The target is the bacterial enzyme 6-carboxy-5,6,7,8-tetrahydropterin synthase: MLVSREFLLASAHNLPSYRGKCEKIHGHTYKLRITVEGEINEEGLAFDFKKLKEIVEEKVIKILDHTYLNEIIPVPSCENIAIWVWERLKDSLPLVEVRVWESPDTFVTLRIGKEGGE

The starting binder is a 119-residue nanobody: EVQLVESGGGLVQPGGSLRLSCAASGRSISSFSVGWFRQAPGQEREFVALIWSILGRTDYSDSAKGRFTISRDNAKNTVYLQMNSLKPEDTGVYFCAAINLAEGDKIYWGQGTQVTVSS

Predicted structure:
Amino acid sequence: MLVSREFLLASAHNLPSYRGKCEKIHGHTYKLRITVEGEINEEGLAFDFKKLKEIVEEKVIKILDHTYLNEIIPVPSCENIAIWVWERLKDSLPLVEVRVWESPDTFVTLRIGKEGGE
Amino acid sequence: EVQLVESGGGLVQPGGSLRLSCAASGRSISSFSVGWFRQAPGQEREFVALIWSILGRTDYSDSAKGRFTISRDNAKNTVYLQMNSLKPEDTGVYFCAAINLAEGDKIYWGQGTQVTVSS
């Protein structure tokens, strides 16, 4: 069973001259969806939503929220934010997917297979 | 603990090439995201290139794109920066840095290697 929670980040960034545009520092709100896999237990729960929230808040939100992302992620594209979040959480959660929205209709989805426990 | 030692710096003419090495010891570099940074005299240290621990993903500063290539050789426990078409503004001390994001925020730095580009 897959279990997801969504989080908001209010951060600032400056991207290199990607696609011919170089913008100075500006604020941006990202949405994150963290999806984990669990087996349904006797109480009918695949994973504890409160535990998921606590881990993501401690390891991701507390670090990235209200920050200048370039100081943490040198090229803070949506793709790289997703990779950073994945790497941050991969040993703390049974991760299946990280999704990062940069606008209501624009997002990146990262899924890494678990073949051979990798 | 991981220790990083840079090598491969030197004096080169404009348009020339160098390959920097970042040799790791103590732990496998395969679990780290590794970057190259440089610092010219009187300047702040600036980002050059990054290779992530997953997906073979790499990123470059605007000044490095198209000229520099970062790569990883896990068998040699080493990360490389191939620098082509060098310019005088590439002059500086080049440092490698490694972080294991799953373990925390600690960044391990090497001592640096000097790169000088002048005619």
């Amino acid at each position: 069973m897959l279990v997801s929670r969504e989080f908001l980040l209010a951060s600032a960034h400056n991207l290199p001259s990607y696609r011919g545009k170089c913008e100075k520092i500006h604020g941006h709100t990202y949405k994150l969806r963290i999806t984990v896999e669990g087996e349904i237990n006797e109480e009918g729960l695949a994973f504890d939503f409160k535990k998921l929230k606590e881990i993501v808040e401690e390891k991701v939100i507390k670090i990235l929220d209200h920050t200048y992302l370039n100081e943490i992620i040198p090229v803070p594209s949506c793709e790289n934010i997703a990779i950073w979040v994945w790497e941050r959480l991969k040993d703390s959660l049974p991760l299946v997917e990280v999704r990062v929205w940069e606008s209501p209709d624009t997002f990146v989805t990262l899924r890494i297979g678990k073949e051979g426990g990798e | 603990e991981v220790q990083l030692v840079e090598s491969g710096g030197g004096l080169v003419q404009p348009g020339g090439s160098l390959r920097l090495s970042c040799a790791a010891s103590g732990r496998s570099i395969s679990s780290f995201s590794v970057g190259w940074f440089r610092q010219a005299p009187g300047q702040e240290r600036e980002f050059v290139a990054l290779i992530w621990s997953i997906l073979g993903r790499t990123d470059y500063s605007d000044s490095a794109k198209g000229r520099f290539t970062i790569s990883r050789d896990n068998a040699k426990n080493t990360v490389y920066l191939q620098m082509n078409s060098l310019k005088p503004e590439d002059t500086g001390v080049y440092f490698c840095a490694a972080i294991n994001l799953a373990e925390g925020d600690k960044i391990y730095w090497g001592q640096g290697t000097q790169v000088t580009v002048s005619s």

The site was largely helical, taking in the target's N80, I83, W84, E87, R88, K90 and D91, with I73, P74, V75 and I112 on loops. The nanobody's CDR2 lay over the stretch around N80 and I83, and CDR3 over the stretch from W84 to D91. Framework residues reached the target's P74 and V75, as well as P16 and S17. Numbering is sequential along each chain and follows no antibody scheme. All structures and binding outcomes here are computed predictions, with no assay behind them.

The first variant was L101F in CDR3, where the leucine rested against the target's W84 and E87 and its backbone hydrogen-bonded to R88. It ranked lower than the starting design. Phenylalanine kept those contacts, but the binder's A102 lost touch with the target's K90 and D91, so the larger ring may have nudged the loop.

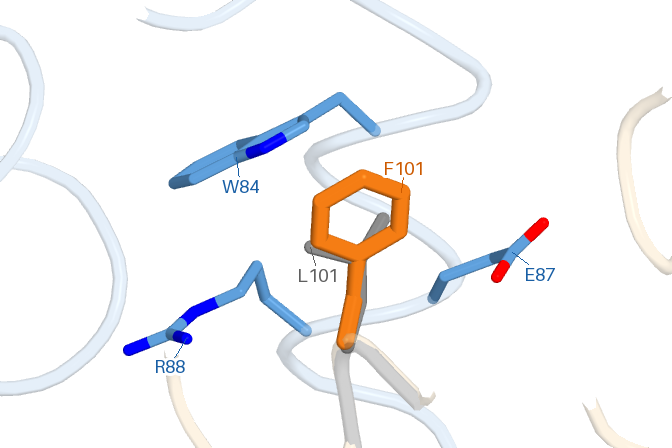
L101F beside the target's W84, E87 and R88, with the old side chain gray, the new one orange and target residues blue. The close-ups each come from a single predicted structure, whose polar contacts are dashed; the text goes by what most predictions agree on, which may be fewer bonds.

D59Y changed a CDR2 aspartate that touched the target's V75 and hydrogen-bonded to N80. Predicted affinity fell sharply, and the complex could not be placed reliably. A bulky ring probably cannot stand in for that short, charged group.

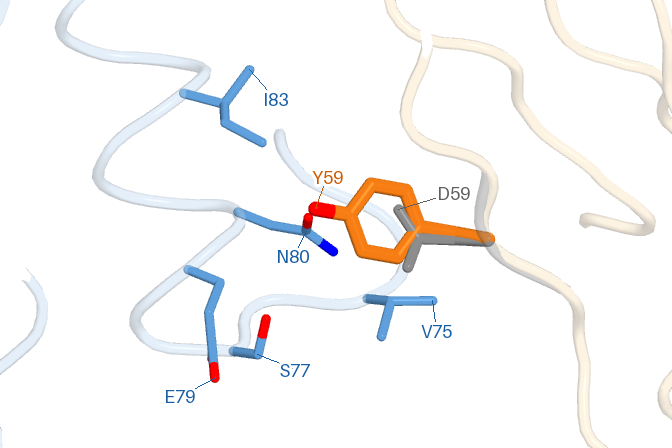
D59Y laid onto the earlier design's pose, near the target's V75, E79, N80 and I83.

R57K, also in CDR2, replaced an arginine that hydrogen-bonded to the target's N80 and leaned on I83. This variant ranked higher and became the current lead. Lysine made the same contacts, which leaves the gain unexplained, though its slimmer tip may fit more easily while keeping the positive charge.

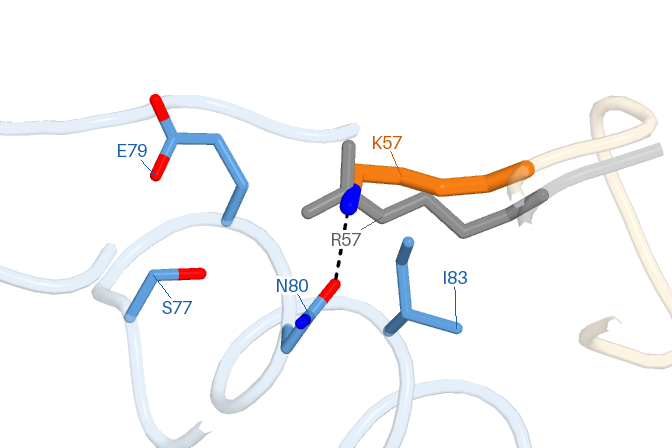
R57K with the target's S77, E79, N80 and I83.

L50R altered a CDR2 leucine that only grazed the target's P74. By the model, it was much less likely to bind than the current lead, and no dependable pose emerged. A long, charged side chain may be hard to accommodate beside this nonpolar target loop.

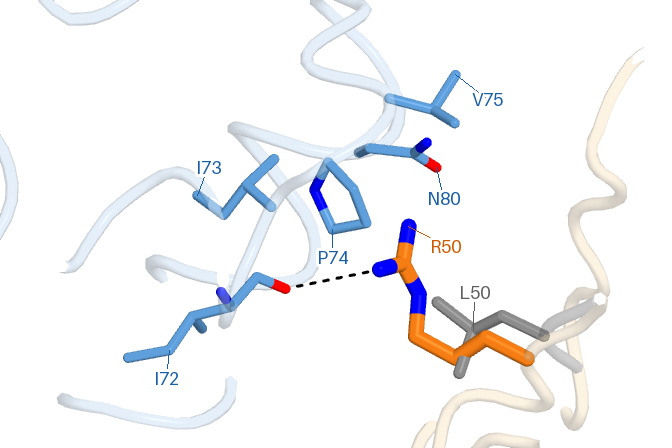
L50R near the target's I73, P74, V75 and N80.

L101T shortened the CDR3 side chain lying against the target's W84 and E87. Predicted affinity fell. Threonine kept the backbone hydrogen bond to R88 but no longer reached W84 or E87, and the binder's A102 lost its backbone bond to E87. The position seems to need enough nonpolar length to meet the helix.

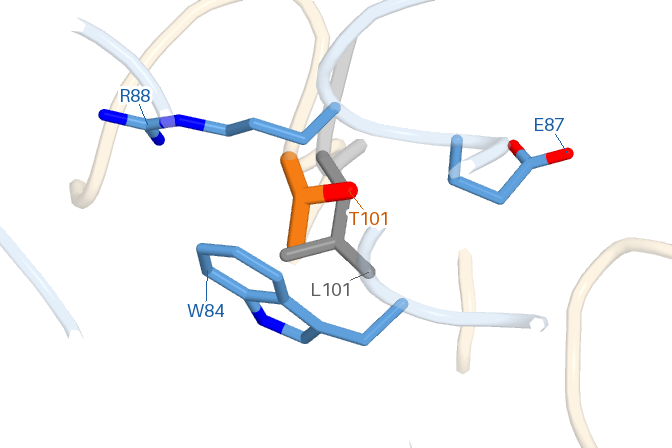
L101T with the target's W84, E87 and R88.

L101M put a flexible, unbranched chain over the same target residues, W84 and E87. The variant ranked below the current lead. Methionine touched both and R88 too, but the backbone hydrogen bond to R88 was gone, suggesting that greasy contact alone does not replace leucine's fit.

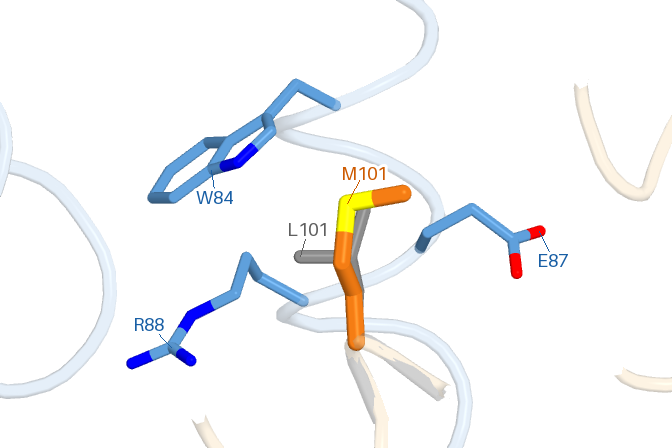
L101M with the target's W84, E87 and R88.

L101F was then tried in the K57 background, again replacing the leucine on the target's W84 and E87. It ranked lower than the current lead. The ring met W84, E87 and R88, and the backbone bond held, but the binder's A102 once more came away from K90 and D91. That repetition supports the idea that the ring disturbs its neighbor.

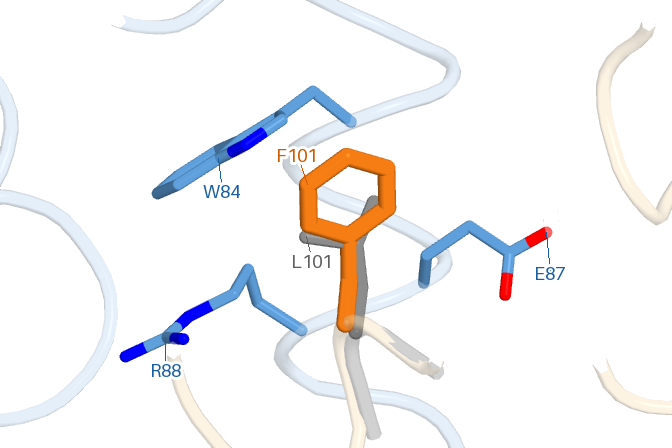
L101F next to the target's W84, E87 and R88.

D59N removed the charge from the aspartate contacting the target's V75 and N80 while keeping its shape. Predicted affinity dropped steeply. Asparagine retained both contacts, yet the binder's W52 and K57 lost the hydrogen bonds they made to N80 in the current lead. The carboxylate may organize this polar cluster, which would also fit the tyrosine result.

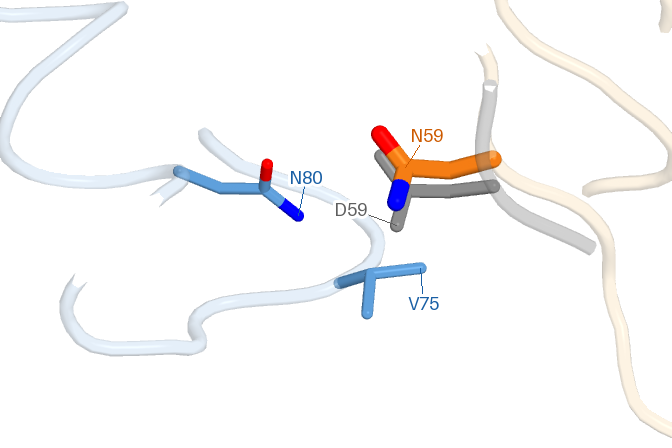
D59N with the target's V75 and N80.

L55N replaced a CDR2 leucine that sat against the target's I83. The model judged it less likely to bind. Asparagine hydrogen-bonded to the backbone of the target's G116 instead. The binder's I54 gained a backbone bond to E87 but left I83 and I112, and W52 lost its bond to N80. The new polar contacts apparently did not repay the lost nonpolar ones.

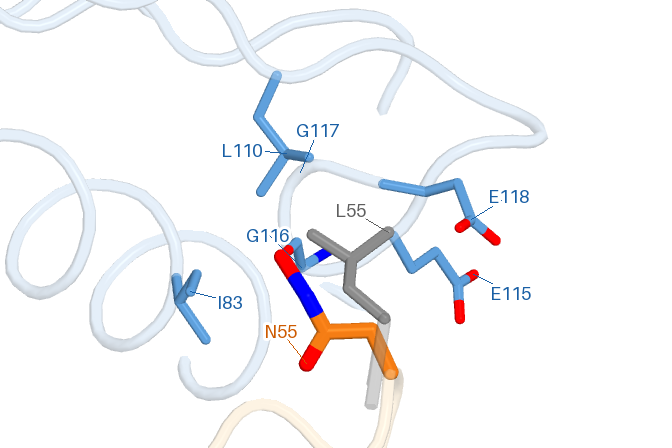
L55N with the target's I83, L110 and E115 through E118.

D105N neutralized a CDR3 aspartate that formed a salt bridge with the target's R88. The ranking was essentially unchanged, so the current lead kept D105. Asparagine hydrogen-bonded to R88, implying that the charge pairing itself added little.

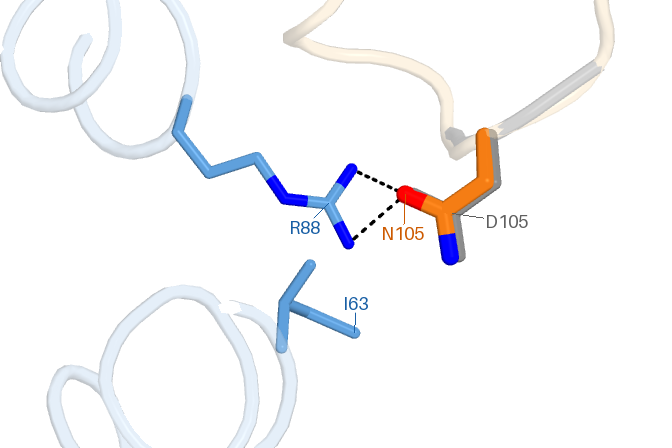
D105N with the target's I63 and R88.

I54K changed the CDR2 isoleucine nestled among the target's I83, E87 and I112. It ranked far lower. Lysine made only a backbone hydrogen bond to E87, and although the binder's K57 picked up the target's E79, W52 lost I73. Even with a glutamate nearby, this patch appears to prefer a hydrocarbon to a positive charge.

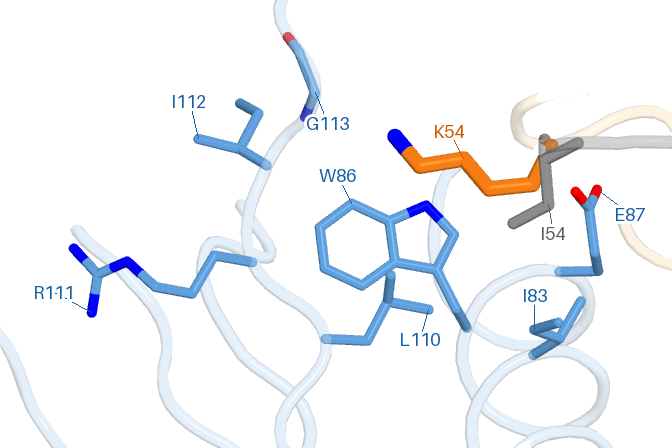
I54K among the target's I83, W86, E87, L110 and I112.

L101D placed an acid where leucine had covered the target's W84 and E87. Predicted affinity fell a long way, with no trustworthy pose. Aspartate would probably cover the tryptophan poorly and could be repelled by E87.

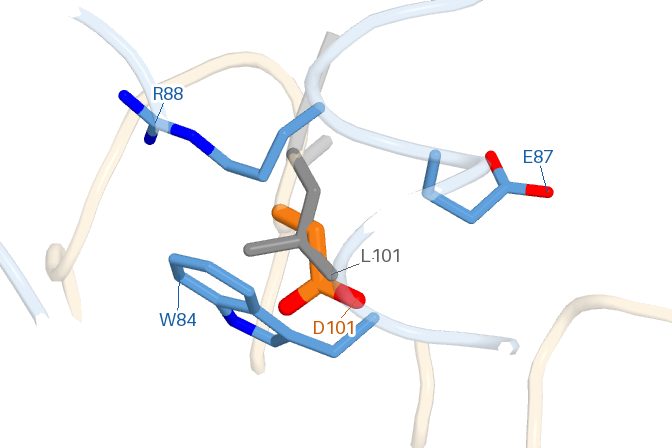
L101D with the target's W84, E87 and R88.

I54L moved the branch point of the side chain touching the target's I83, E87 and I112. It ranked about level with the current lead and was not carried forward. Leucine kept those contacts and added W86, while the binder's S53 lost its hydrogen bond to E87 and L55 lost I83. The gain and losses may have cancelled.

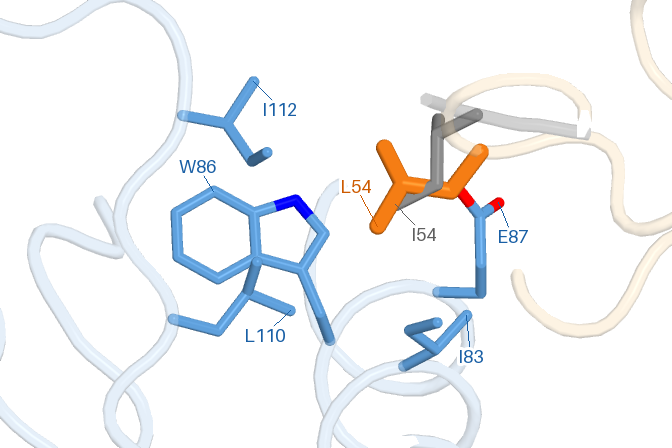
I54L among the target's I83, W86, E87, L110 and I112.

W52R replaced the CDR2 tryptophan that spanned the target's I73, N80, I83 and W84 and hydrogen-bonded to N80. By the model, binding became far less likely, and the pose was too uncertain to read. Arginine can donate hydrogen bonds, but it presumably cannot supply the indole's broad nonpolar face.

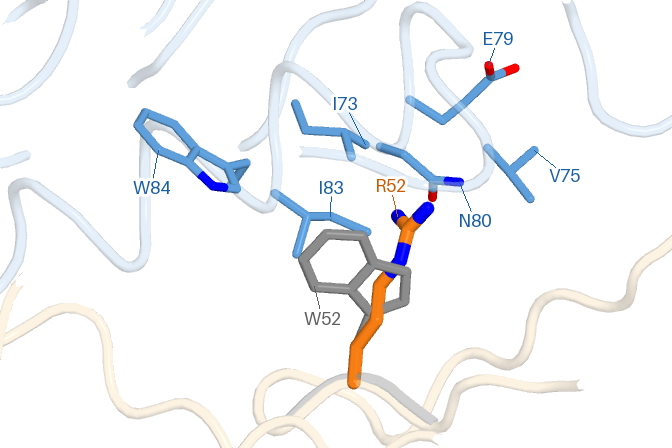
W52R laid onto the earlier design's pose, near the target's I73, N80, I83 and W84.

D105I put a nonpolar side chain in place of the aspartate paired with the target's R88. Predicted affinity rose, and this variant, carrying R57K+D105I, became the current lead. Isoleucine only brushed the target's I63 and R88. The binder's G104 lost its backbone bond to R88, while L101 gained side-chain contact with that arginine. Since neutral asparagine had made no real difference, the benefit may come from nonpolar character or a resettled loop, though such light contacts leave the cause uncertain.

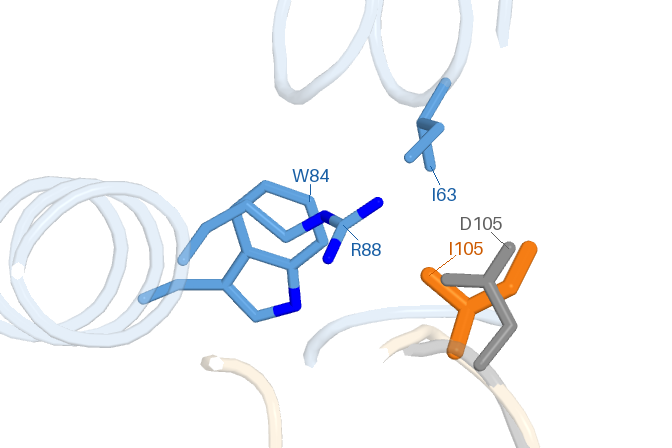
D105I with the target's I63, W84 and R88.

L101R changed the leucine that now lay against the target's W84, E87 and R88. It ranked far below the current lead and gave no reliable pose. Together with the aspartate result, this suggests that the spot tolerates neither charge.

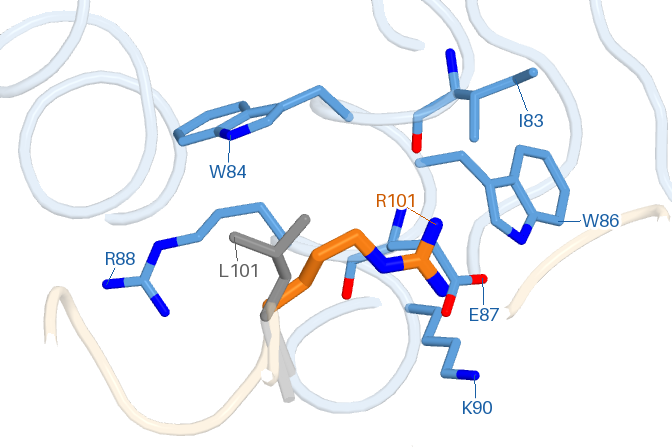
L101R laid onto the earlier design's pose, near the target's W84, E87, R88 and K90.

L101Y brought a phenol ring to that same leucine position over the target's W84, E87 and R88. Predicted affinity fell. Tyrosine kept W84, E87 and the backbone bond to R88 but lost the side-chain contact with R88. As with phenylalanine, a ring seems to fit less well than leucine.

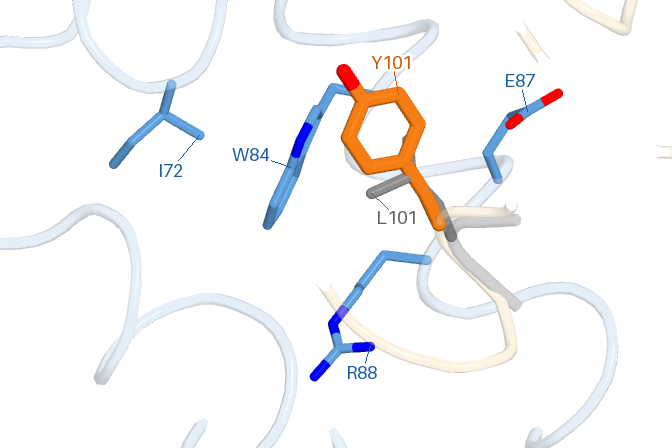
L101Y with the target's I72, W84, E87 and R88.

The best design overall was R57K+D105I, which ranked higher than the start and had a moderately confident predicted interface: EVQLVESGGGLVQPGGSLRLSCAASGRSISSFSVGWFRQAPGQEREFVALIWSILGKTDYSDSAKGRFTISRDNAKNTVYLQMNSLKPEDTGVYFCAAINLAEGIKIYWGQGTQVTVSS

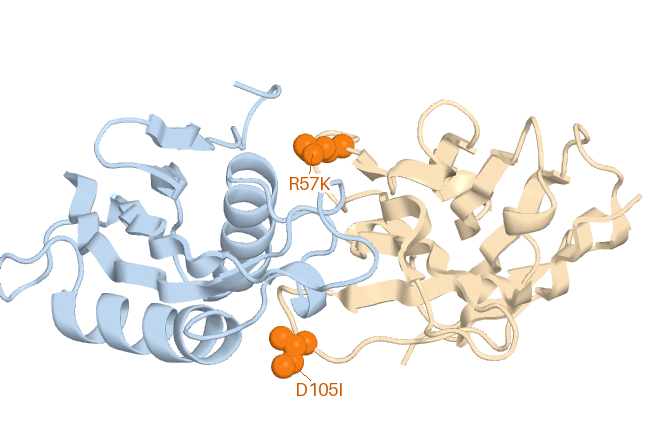
The whole final complex, with the target pale blue, the binder pale orange and the side chains that differ from the start as orange spheres.

For this target, the predictions favor nonpolar cover over I83 and W84, next to a polar cluster on N80. On the binder, that means tryptophan at 52, isoleucine or leucine at 54, and leucine at 55 and 101. Leucine at 101 outranked every replacement tried, whether smaller, more flexible, aromatic or charged. Around the target's N80, the model prefers aspartate at binder position 59, where even asparagine was costly, and lysine over arginine at 57. At 105, it favors isoleucine over a salt bridge to the target's R88. The binder's F47, S53 and A102 also contact the target but were never varied. The things to avoid, by these predictions, are arginine at 50 or 52, lysine at 54, either charge at 101, and giving up the aspartate at 59.